# Antibody replacements against a Mor transcription activator domain

A glycine, the residue with no side chain, lies in a short loop between helices of our target, a Mor transcription activator domain-containing protein from Bacillota. What should an antibody Fv bring to the surface around it?

Target sequence: MSKNERALNKLKSLVDADVYIKLLVMFAGETIYFPAAGSPKDKQERNRAIQQEYYSGASVPDLMELYGLSESQIRRIIAKVG

Starting Fv: VH: QVQLQESGPGLVAPSQSLSITCTVSGFSLTDYMVNWVRQPPGKGLEWLGMIKDVGAINYNSALKSRLSISKDNSKSQVFLKMNSLHTDDTARYYCARNYKTGMKYWGQGTTLTVSS VL: DIVLTQSPASLSASVGETVTITCRASGNVGNNLAWYQQKQGKSPQLLVYYASNLADGVPSRFSGSGSGTQYSLKINSLQPEDFGSYYCQHNGITEATFGGGTKLEIK

Folding the sequences together gives this model.
């Protein structure tokens, strides 16, 4: 089984069958690259958004849920003056 | 369930002071921020201020000289005080809790009438 | 500091129509813009936060968009329960601001 066939099987298992067929039609003949998570630029942008949201009134519990980060991670991010 | 409820005097004479209490349940005031918002009859929403989880306060700069916001974390209460009332302060007063950058949870509001 | 100007101030539309309400900020608000619905005699209800994120329980016919100084709320296929007033709102670092409102009436 090719690497591409394994990736398609993963995608098929994550969505409804009708959505999967629409994706095959929409992206026929194209290649989609899924970048690795956690690039330094992506983290910098995320952290800036977290800081802006907190100082605009977002709570620490809500930020933990929305960004999937621990309380200590959120508090470290908002303790940095932007 | 997150709930907020405002209570206030209803009717106040001009030049007097307003005191409104927001009683909250379903969350801790040490974790979440609470806003005060008012709405004059037939008019739009006006933000008055926000007390933060850590106790710091942001005020509407146009009203700051007359406003005081405070809280008692142990009683789950937030307080709005406003001095030198005039008839333009007649409005429905709300407290509201943030969810992210929006006010998702609102009290029913309490009406203040300023009349001589 | 930031002023939010909503357009139009009032709007008449029929059930089933699609409408768009706009909010212009006097400066860049960095997508920190929320939309609220208020039905007569009721408290405001959060529809959209951070320009484009639908609040929980809000029907998918509502959508927010925009960036910088220009933002829009779109309501596809209006329902009878969608008539009321709509407000945009920005949370600045020191101060929050509401737009002047848009009244959406049945035609």
């Amino acid at each position: 089984m090719s690497k591409n066939e394994r990736a398609l099987n993963k995608l098929k298992s994550l969505v409804d069958a009708d959505v999967y067929i629409k994706l095959l039609v929409m992206f026929a003949g194209e290649t989609i690259y899924f970048p690795a998570a956690g690039s330094p630029k992506d983290k910098q942008e995320r952290n800036r958004a977290i800081q802006q949201e907190y100082y605009s009134g977002a709570s620490v519990p809500d930020l933990m849920e929305l960004y999937g980060l621990s309380e200590s991670q959120i508090r470290r991010i908002i303790a940095k003056v932007g | 369930q997150v709930q907020l409820q405002e209570s206030g005097p209803g009717l106040v004479a001009p030049s007097q002071s307003l005191s409104i209490t927001c009683t909250v349940s379903g969350f801790s005031l040490t974790d979440y921020m609470v806003n005060w918002v008012r709405q004059p009859p037939g008019k739009g929403l006006e933000w008055l201020g926000m007390i933060k989880d850590v106790g710091a306060i942001n005020y509407n700069s146009a009203l700051k000289s007359r406003l005081s916001i405070s809280k008692d974390n142990s009683k789950s209460q937030v307080f709005l005080k406003m001095n030198s009332l005039h008839t333009d302060d007649t409005a429905r007063y709300y407290c509201a809790r943030n969810y992210k950058t929006g006010m998702k949870y609102w009290g029913q509001g309490t009406t203040l009438t300023v009349s001589s | 500091d930031i002023v939010l100007t909503q357009s139009p101030a009032s709007l008449s539309a029929s059930v089933g129509e699609t409408v768009t309400i706009t909010c212009r900020a006097s400066g860049n608000v960095g997508n920190n813009l929320a939309w609220y619905q208020q039905k007569q005699g009721k408290s405001p209800q959060l529809l959209v936060y951070y320009a484009s994120n639908l609040a929980d329980g809000v029907p998918s016919r509502f959508s927010g968009s925009g960036s910088g100084t220009q933002y829009s709320l779109k309501i596809n296929s209006l329902q009878p329960e969608d008539f009321g007033s709509y407000y945009c709102q920005h949370n600045g670092i020191t101060e929050a601001t509401f737009g002047g409102g848009t009244k959406l009436e049945i035609k």

Every structure and outcome here is computed from a model of the interface, and none is measured. HC and LC mark the antibody's heavy and light chains, each numbered sequentially, and unmarked residues belong to the target. Each mutant is compared with the parent, the best design so far.

At the start, HC Met33, HC Met50 and HC Asn98 surround that glycine, Gly57, while the light chain meets Tyr55 and Ser56.

## 1. LC Tyr50Phe

Is LC Tyr50Phe a stronger binder than the parent? Prediction: no, equivalent.

The CDR-L2 tyrosine only grazes Gln52 and Glu53, and phenylalanine makes no steady contact. The hydroxyl appears dispensable.

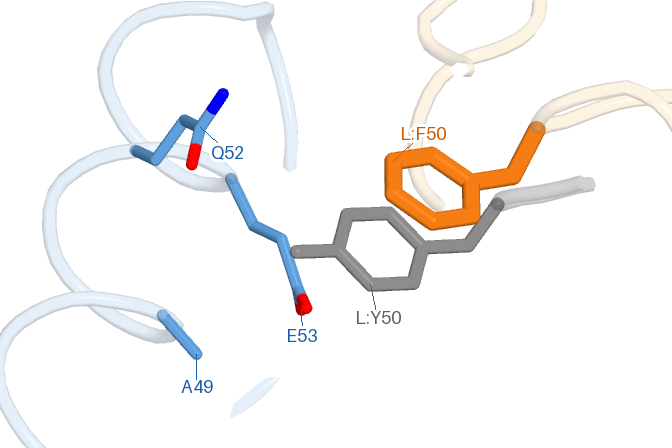
LC Tyr50Phe near Ala49, Gln52 and Glu53, with the old side chain gray, the new one orange and target residues blue. These views use one predicted model apiece and draw its polar contacts as dashes; a bond that most other predictions lack is treated as absent in the text.

## 2. HC Tyr99Asn

Does HC Tyr99Asn hurt binding? Prediction: no, it is essentially unchanged.

In CDR-H3, the tyrosine rests against Asp62, which asparagine scarcely reaches. HC Lys100 now packs against Asp62, perhaps compensating.

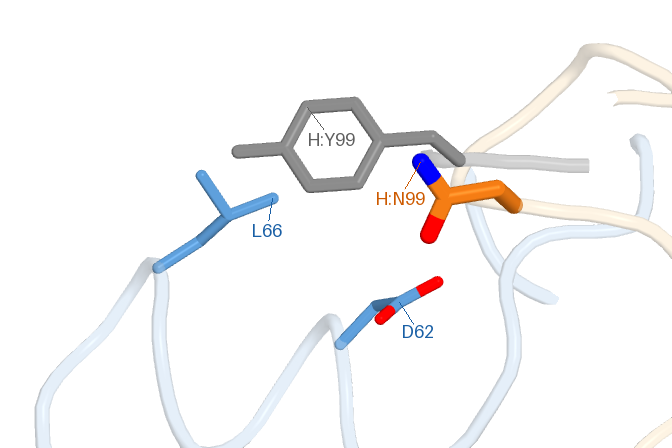
HC Tyr99Asn with Asp62 and Leu66.

## 3. HC Tyr32Ile

Does HC Tyr32Ile improve binding over the parent? Prediction: no, binding declines.

This CDR-H1 ring lies against Ser59 and Pro61. The mutant cannot be placed confidently, so its contacts are unknown, but a shorter, branched side chain may cover that patch poorly.

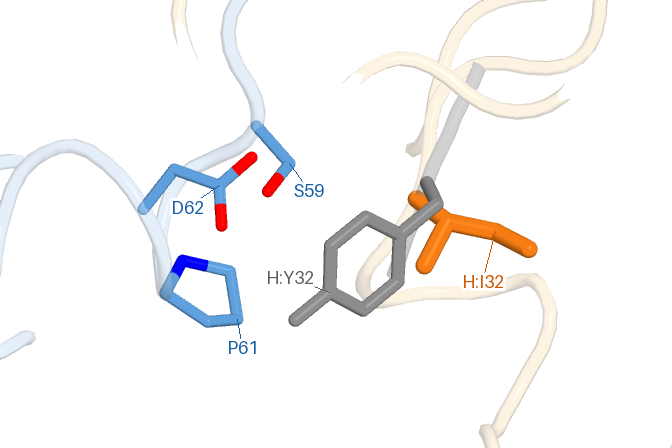
HC Tyr32Ile with Ser59, Pro61 and Asp62.

## 4. LC Asn91Lys

What is the verdict on LC Asn91Lys? Prediction: neutral.

Both residues, in CDR-L3, touch Ser56 and hydrogen-bond to it through their own backbone, which any side chain might allow. HC Tyr99 loses contact with Asp62 at no evident cost.

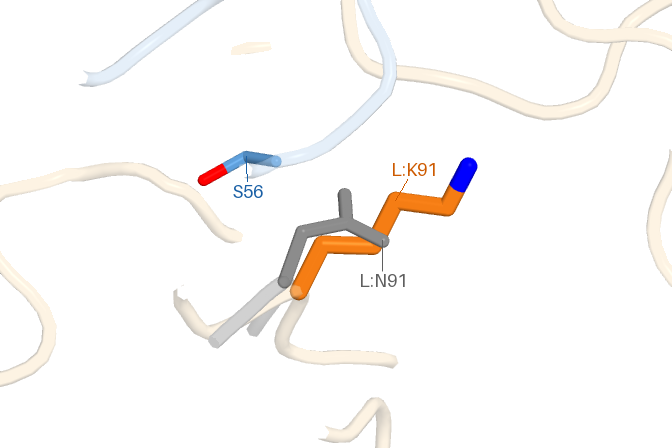
LC Asn91Lys beside Ser56.

## 5. LC Ile93Val

Is LC Ile93Val an improvement or a regression? Prediction: neither, it performs on par.

Valine is one carbon smaller, yet it still meets Tyr55 from CDR-L3, apparently preserving the hydrophobic contact.

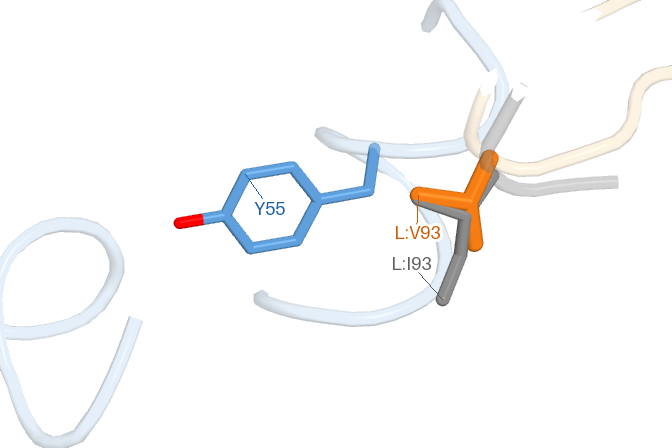
LC Ile93Val beside Tyr55.

## 6. HC Thr101Ala

Does HC Thr101Ala disrupt association with the target? Prediction: no, association is unaffected.

The CDR-H3 threonine leans on Glu53, whereas alanine just brushes Ala58. HC Lys100 again picks up Asp62, so the lost contact may be minor or offset.

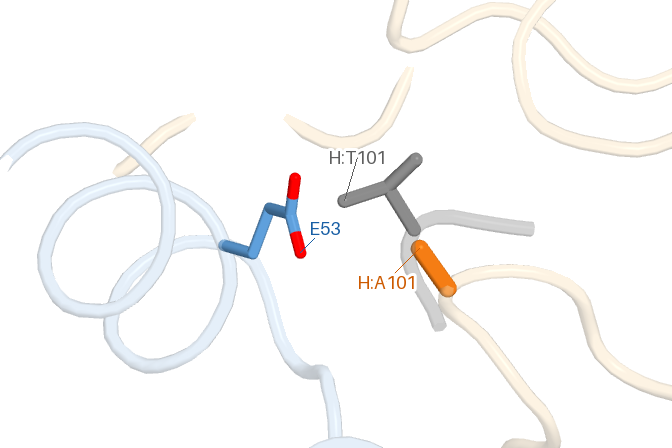
HC Thr101Ala near Glu53.

## 7. HC Asp31Asn

Does HC Asp31Asn bind more strongly than the parent? Prediction: no, about equally.

Acid and amide have similar shapes, and both sit against Pro61 from CDR-H1, suggesting that charge matters little here. HC Lys100 slips off Leu66.

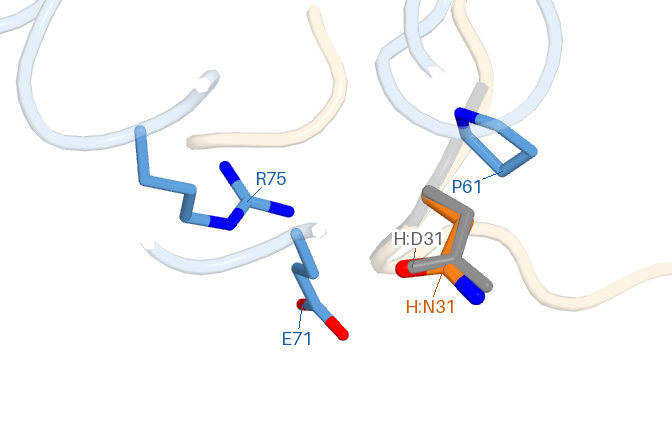
HC Asp31Asn with Pro61, Glu71 and Arg75, the old binder laid onto the new pose.

## 8. HC Tyr99Thr

Does HC Tyr99Thr hurt binding? Prediction: yes, it does.

No reliable pose emerges to show what becomes of the Asp62 contact. Since asparagine is tolerated, losing the ring is an insufficient explanation. Threonine's branch next to the backbone may suit this loop badly.

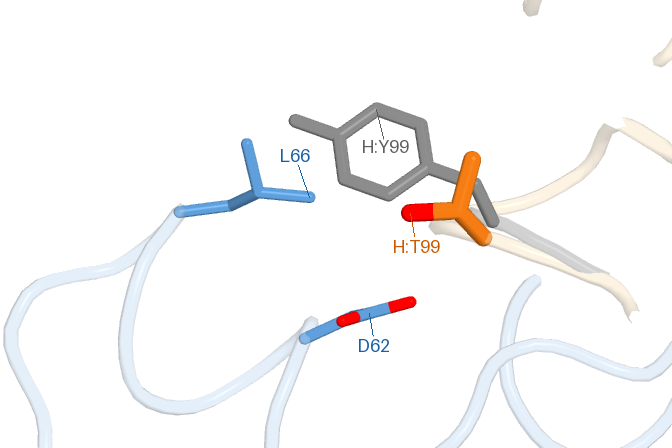
HC Tyr99Thr laid onto the parent's pose, with Asp62 and Leu66.

## 9. HC Lys100Arg

Compared with the parent, does HC Lys100Arg bind better? Prediction: yes, binding improves.

Both CDR-H3 residues lie against Leu66 and hydrogen-bond to Asp62 through their backbone. Arginine gives up lysine's backbone-to-backbone bond with Ala58 but forms a salt bridge with Glu53. Its longer reach and broad guanidinium group probably suit that carboxylate. This mutant becomes the parent.

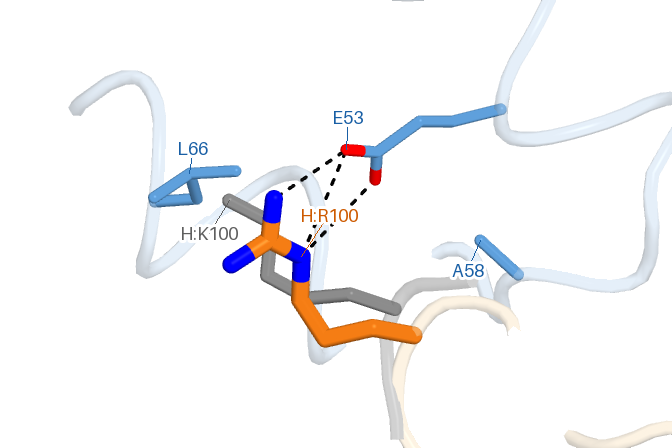
HC Lys100Arg with Glu53, Ala58 and Leu66.

## 10. HC Asp53Asn

What is the verdict on HC Asp53Asn? Prediction: severely detrimental.

In the parent, this CDR-H2 aspartate packs against Tyr54, hydrogen-bonds to it and forms a salt bridge with Arg75. The mutant has no dependable pose. Asparagine keeps the shape but removes the charge, so the charge is probably what matters.

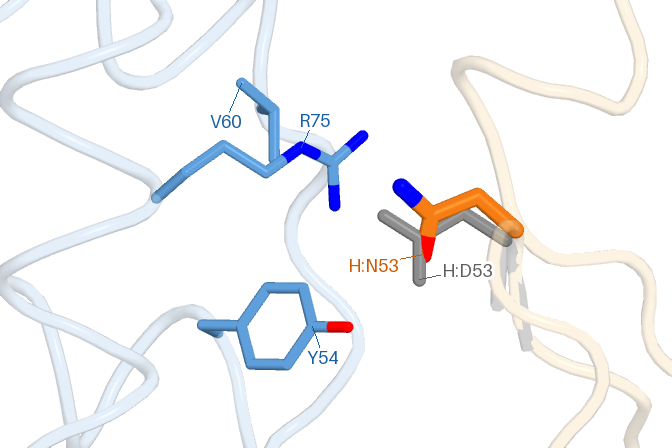
HC Asp53Asn laid onto the parent's pose, with Tyr54, Val60 and Arg75.

## 11. HC Asp53Pro

Is HC Asp53Pro an improvement or a regression? Prediction: a regression.

Proline holds neither Tyr54 nor Arg75, and the pose shifts. HC Met33 leaves Tyr54, HC Arg100 loses its bond to Asp62, and HC Asp31 moves away from the like-charged Glu71.

Meanwhile, HC Tyr32 touches Asp62, HC Arg97 forms a salt bridge with it, and LC Asn32 packs against Ser56. These gains apparently cannot replace the aspartate.

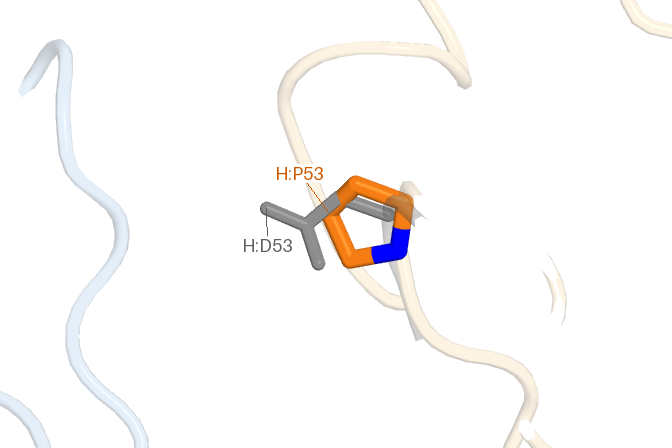
HC Asp53Pro, the old binder laid onto the new pose, with no target residue close enough to draw.

## 12. LC Ile93Val

Does LC Ile93Val disrupt association now that the parent carries HC Arg100? Prediction: no, association is unaffected.

Isoleucine and valine both merely skim Tyr55 in this background, so trimming a carbon seems to sacrifice little.

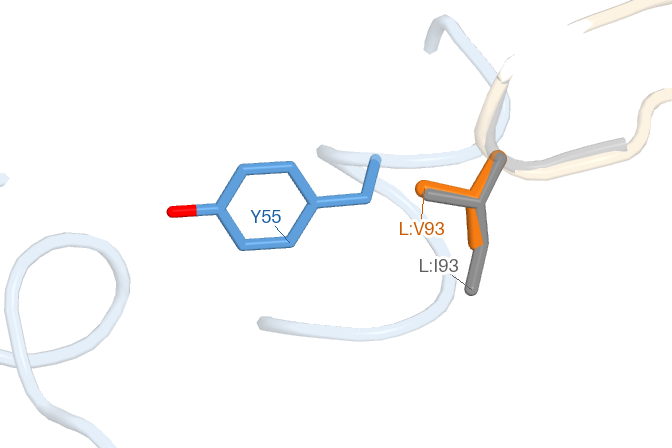
LC Ile93Val near Tyr55.

## 13. HC Gly102Ala

Is HC Gly102Ala a stronger binder than the parent? Prediction: yes, stronger.

Neither residue steadily touches the target, and HC Asn98 stops packing against Gly57, so contacts do not explain the gain. Alanine allows fewer backbone conformations and may steady CDR-H3. The replacement is carried forward.

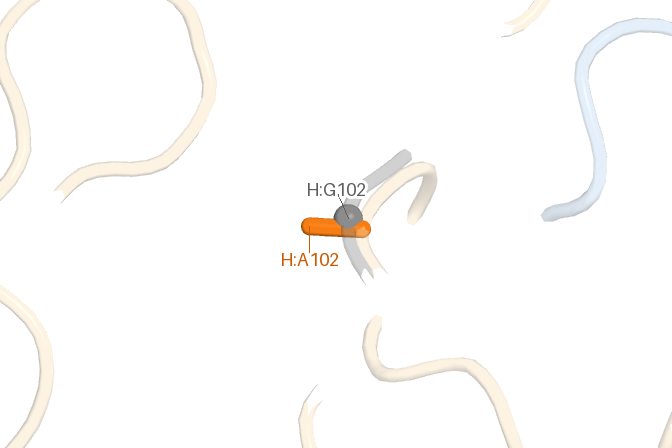
HC Gly102Ala, with no target residue close enough to draw.

## 14. LC Asn91Ser

Does LC Asn91Ser hurt binding? Prediction: no, it helps.

In the parent, asparagine presses against Ser56 and hydrogen-bonds to its backbone, while serine hardly touches it. The contacts offer no reason for the gain, though a smaller residue might ease the fit. Serine joins the parent.

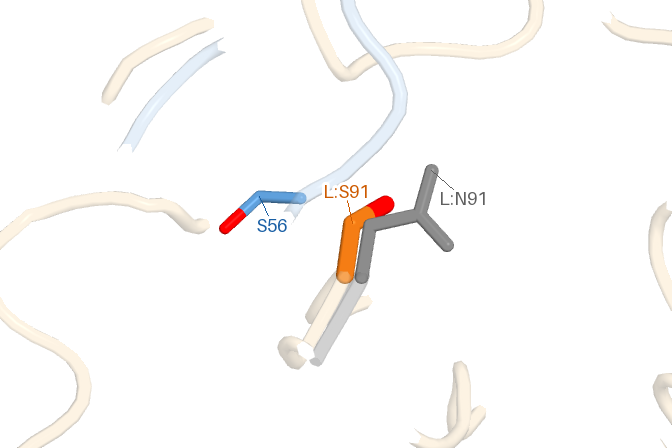
LC Asn91Ser beside Ser56.

## 15. HC Asp53Leu/HC Thr101Lys/LC Tyr50Trp

Does HC Asp53Leu/HC Thr101Lys/LC Tyr50Trp improve binding? Prediction: no, binding declines sharply.

In the parent, HC Asp53 holds Tyr54 and Arg75, HC Thr101 touches Glu53 and Ser56, and LC Tyr50 has no steady partner. The mutant cannot be confidently positioned. Losing the aspartate is a plausible cause, given the earlier mutants, but the bulkier lysine and tryptophan may contribute.

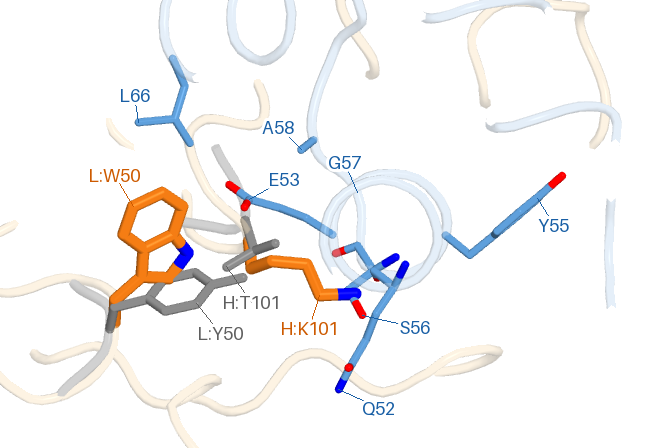
HC Thr101Lys/LC Tyr50Trp laid onto the parent's pose, with Gln52, Glu53, Tyr55, Ser56, Gly57, Ala58 and Leu66.

## 16. HC Tyr32Arg

What is the verdict on HC Tyr32Arg? Prediction: neutral.

Arginine keeps tyrosine's contacts with Ser59 and Pro61 and adds a salt bridge to Asp62. Recalling isoleucine, we may infer that reach matters more here than aromaticity. The bridge brings no net gain, perhaps because pairing charges costs them hydration.

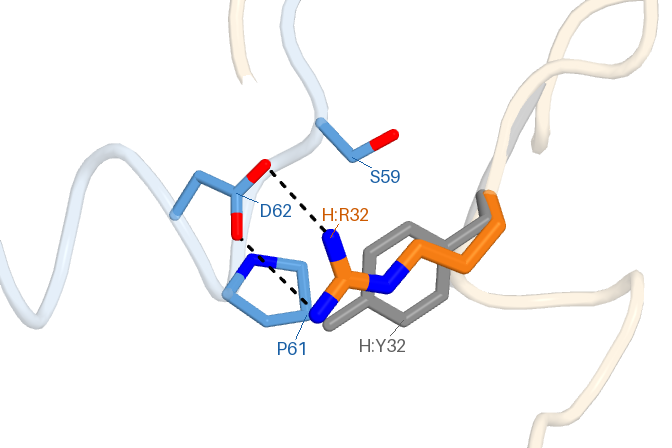
HC Tyr32Arg with Ser59, Pro61 and Asp62.

## 17. HC Lys52Tyr/LC Tyr50His/LC Ile93Met

Is HC Lys52Tyr/LC Tyr50His/LC Ile93Met an improvement or a regression? Prediction: an improvement.

In CDR-H2, HC Lys52 only grazes Tyr55, whereas tyrosine packs against Tyr54 and Tyr55 and hydrogen-bonds to the Tyr55 backbone. The flexible LC Met93 retains isoleucine's contact with Tyr55 and also reaches Gln52. LC His50, like its predecessor, makes no steady contact, and HC Met33 gains Ala58.

Fuller coverage of the target's tyrosines may explain the gain, but no single replacement can be credited. All three are kept.

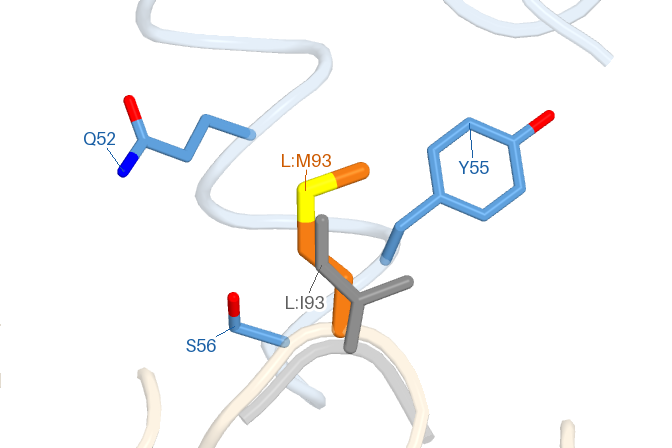
LC Ile93Met with Gln52, Tyr55 and Ser56.

## What does this target want?

The last mutant is the best overall, with a confidently modelled interface and predicted binding far better than at the start. It carries HC Lys52Tyr/Lys100Arg/Gly102Ala and LC Tyr50His/Asn91Ser/Ile93Met.

Final Fv: VH: QVQLQESGPGLVAPSQSLSITCTVSGFSLTDYMVNWVRQPPGKGLEWLGMIYDVGAINYNSALKSRLSISKDNSKSQVFLKMNSLHTDDTARYYCARNYRTAMKYWGQGTTLTVSS VL: DIVLTQSPASLSASVGETVTITCRASGNVGNNLAWYQQKQGKSPQLLVYHASNLADGVPSRFSGSGSGTQYSLKINSLQPEDFGSYYCQHSGMTEATFGGGTKLEIK

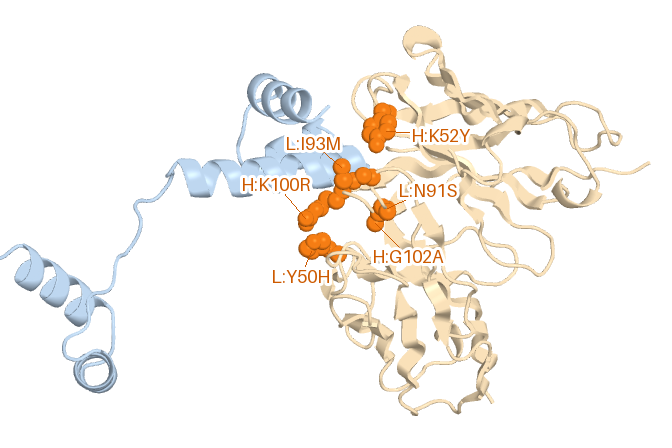
The final complex, with the target pale blue, the binder pale orange and side chains that differ from the start as orange spheres.

The predictions favor a charged residue on each flank of the Gly57 loop: aspartate at HC 53 for Tyr54 and Arg75, and arginine at HC 100 for Glu53. Between them, HC Met33, HC Met50 and HC Asn98, all untested, hold Gly57. HC 32 appears to need a long side chain, tyrosine or arginine, across Ser59 and Pro61.

They also favor alanine at HC 102 and serine at LC 91, for reasons the contacts leave open. Tyrosine at HC 52 and methionine at LC 93 cover Tyr55, although their support comes only as a set with LC His50.

Conservative replacements at HC 31, LC 50 and LC 93 are predicted to change little. The models argue against isoleucine at HC 32, threonine at HC 99 and, above all, giving up the negative charge at HC 53.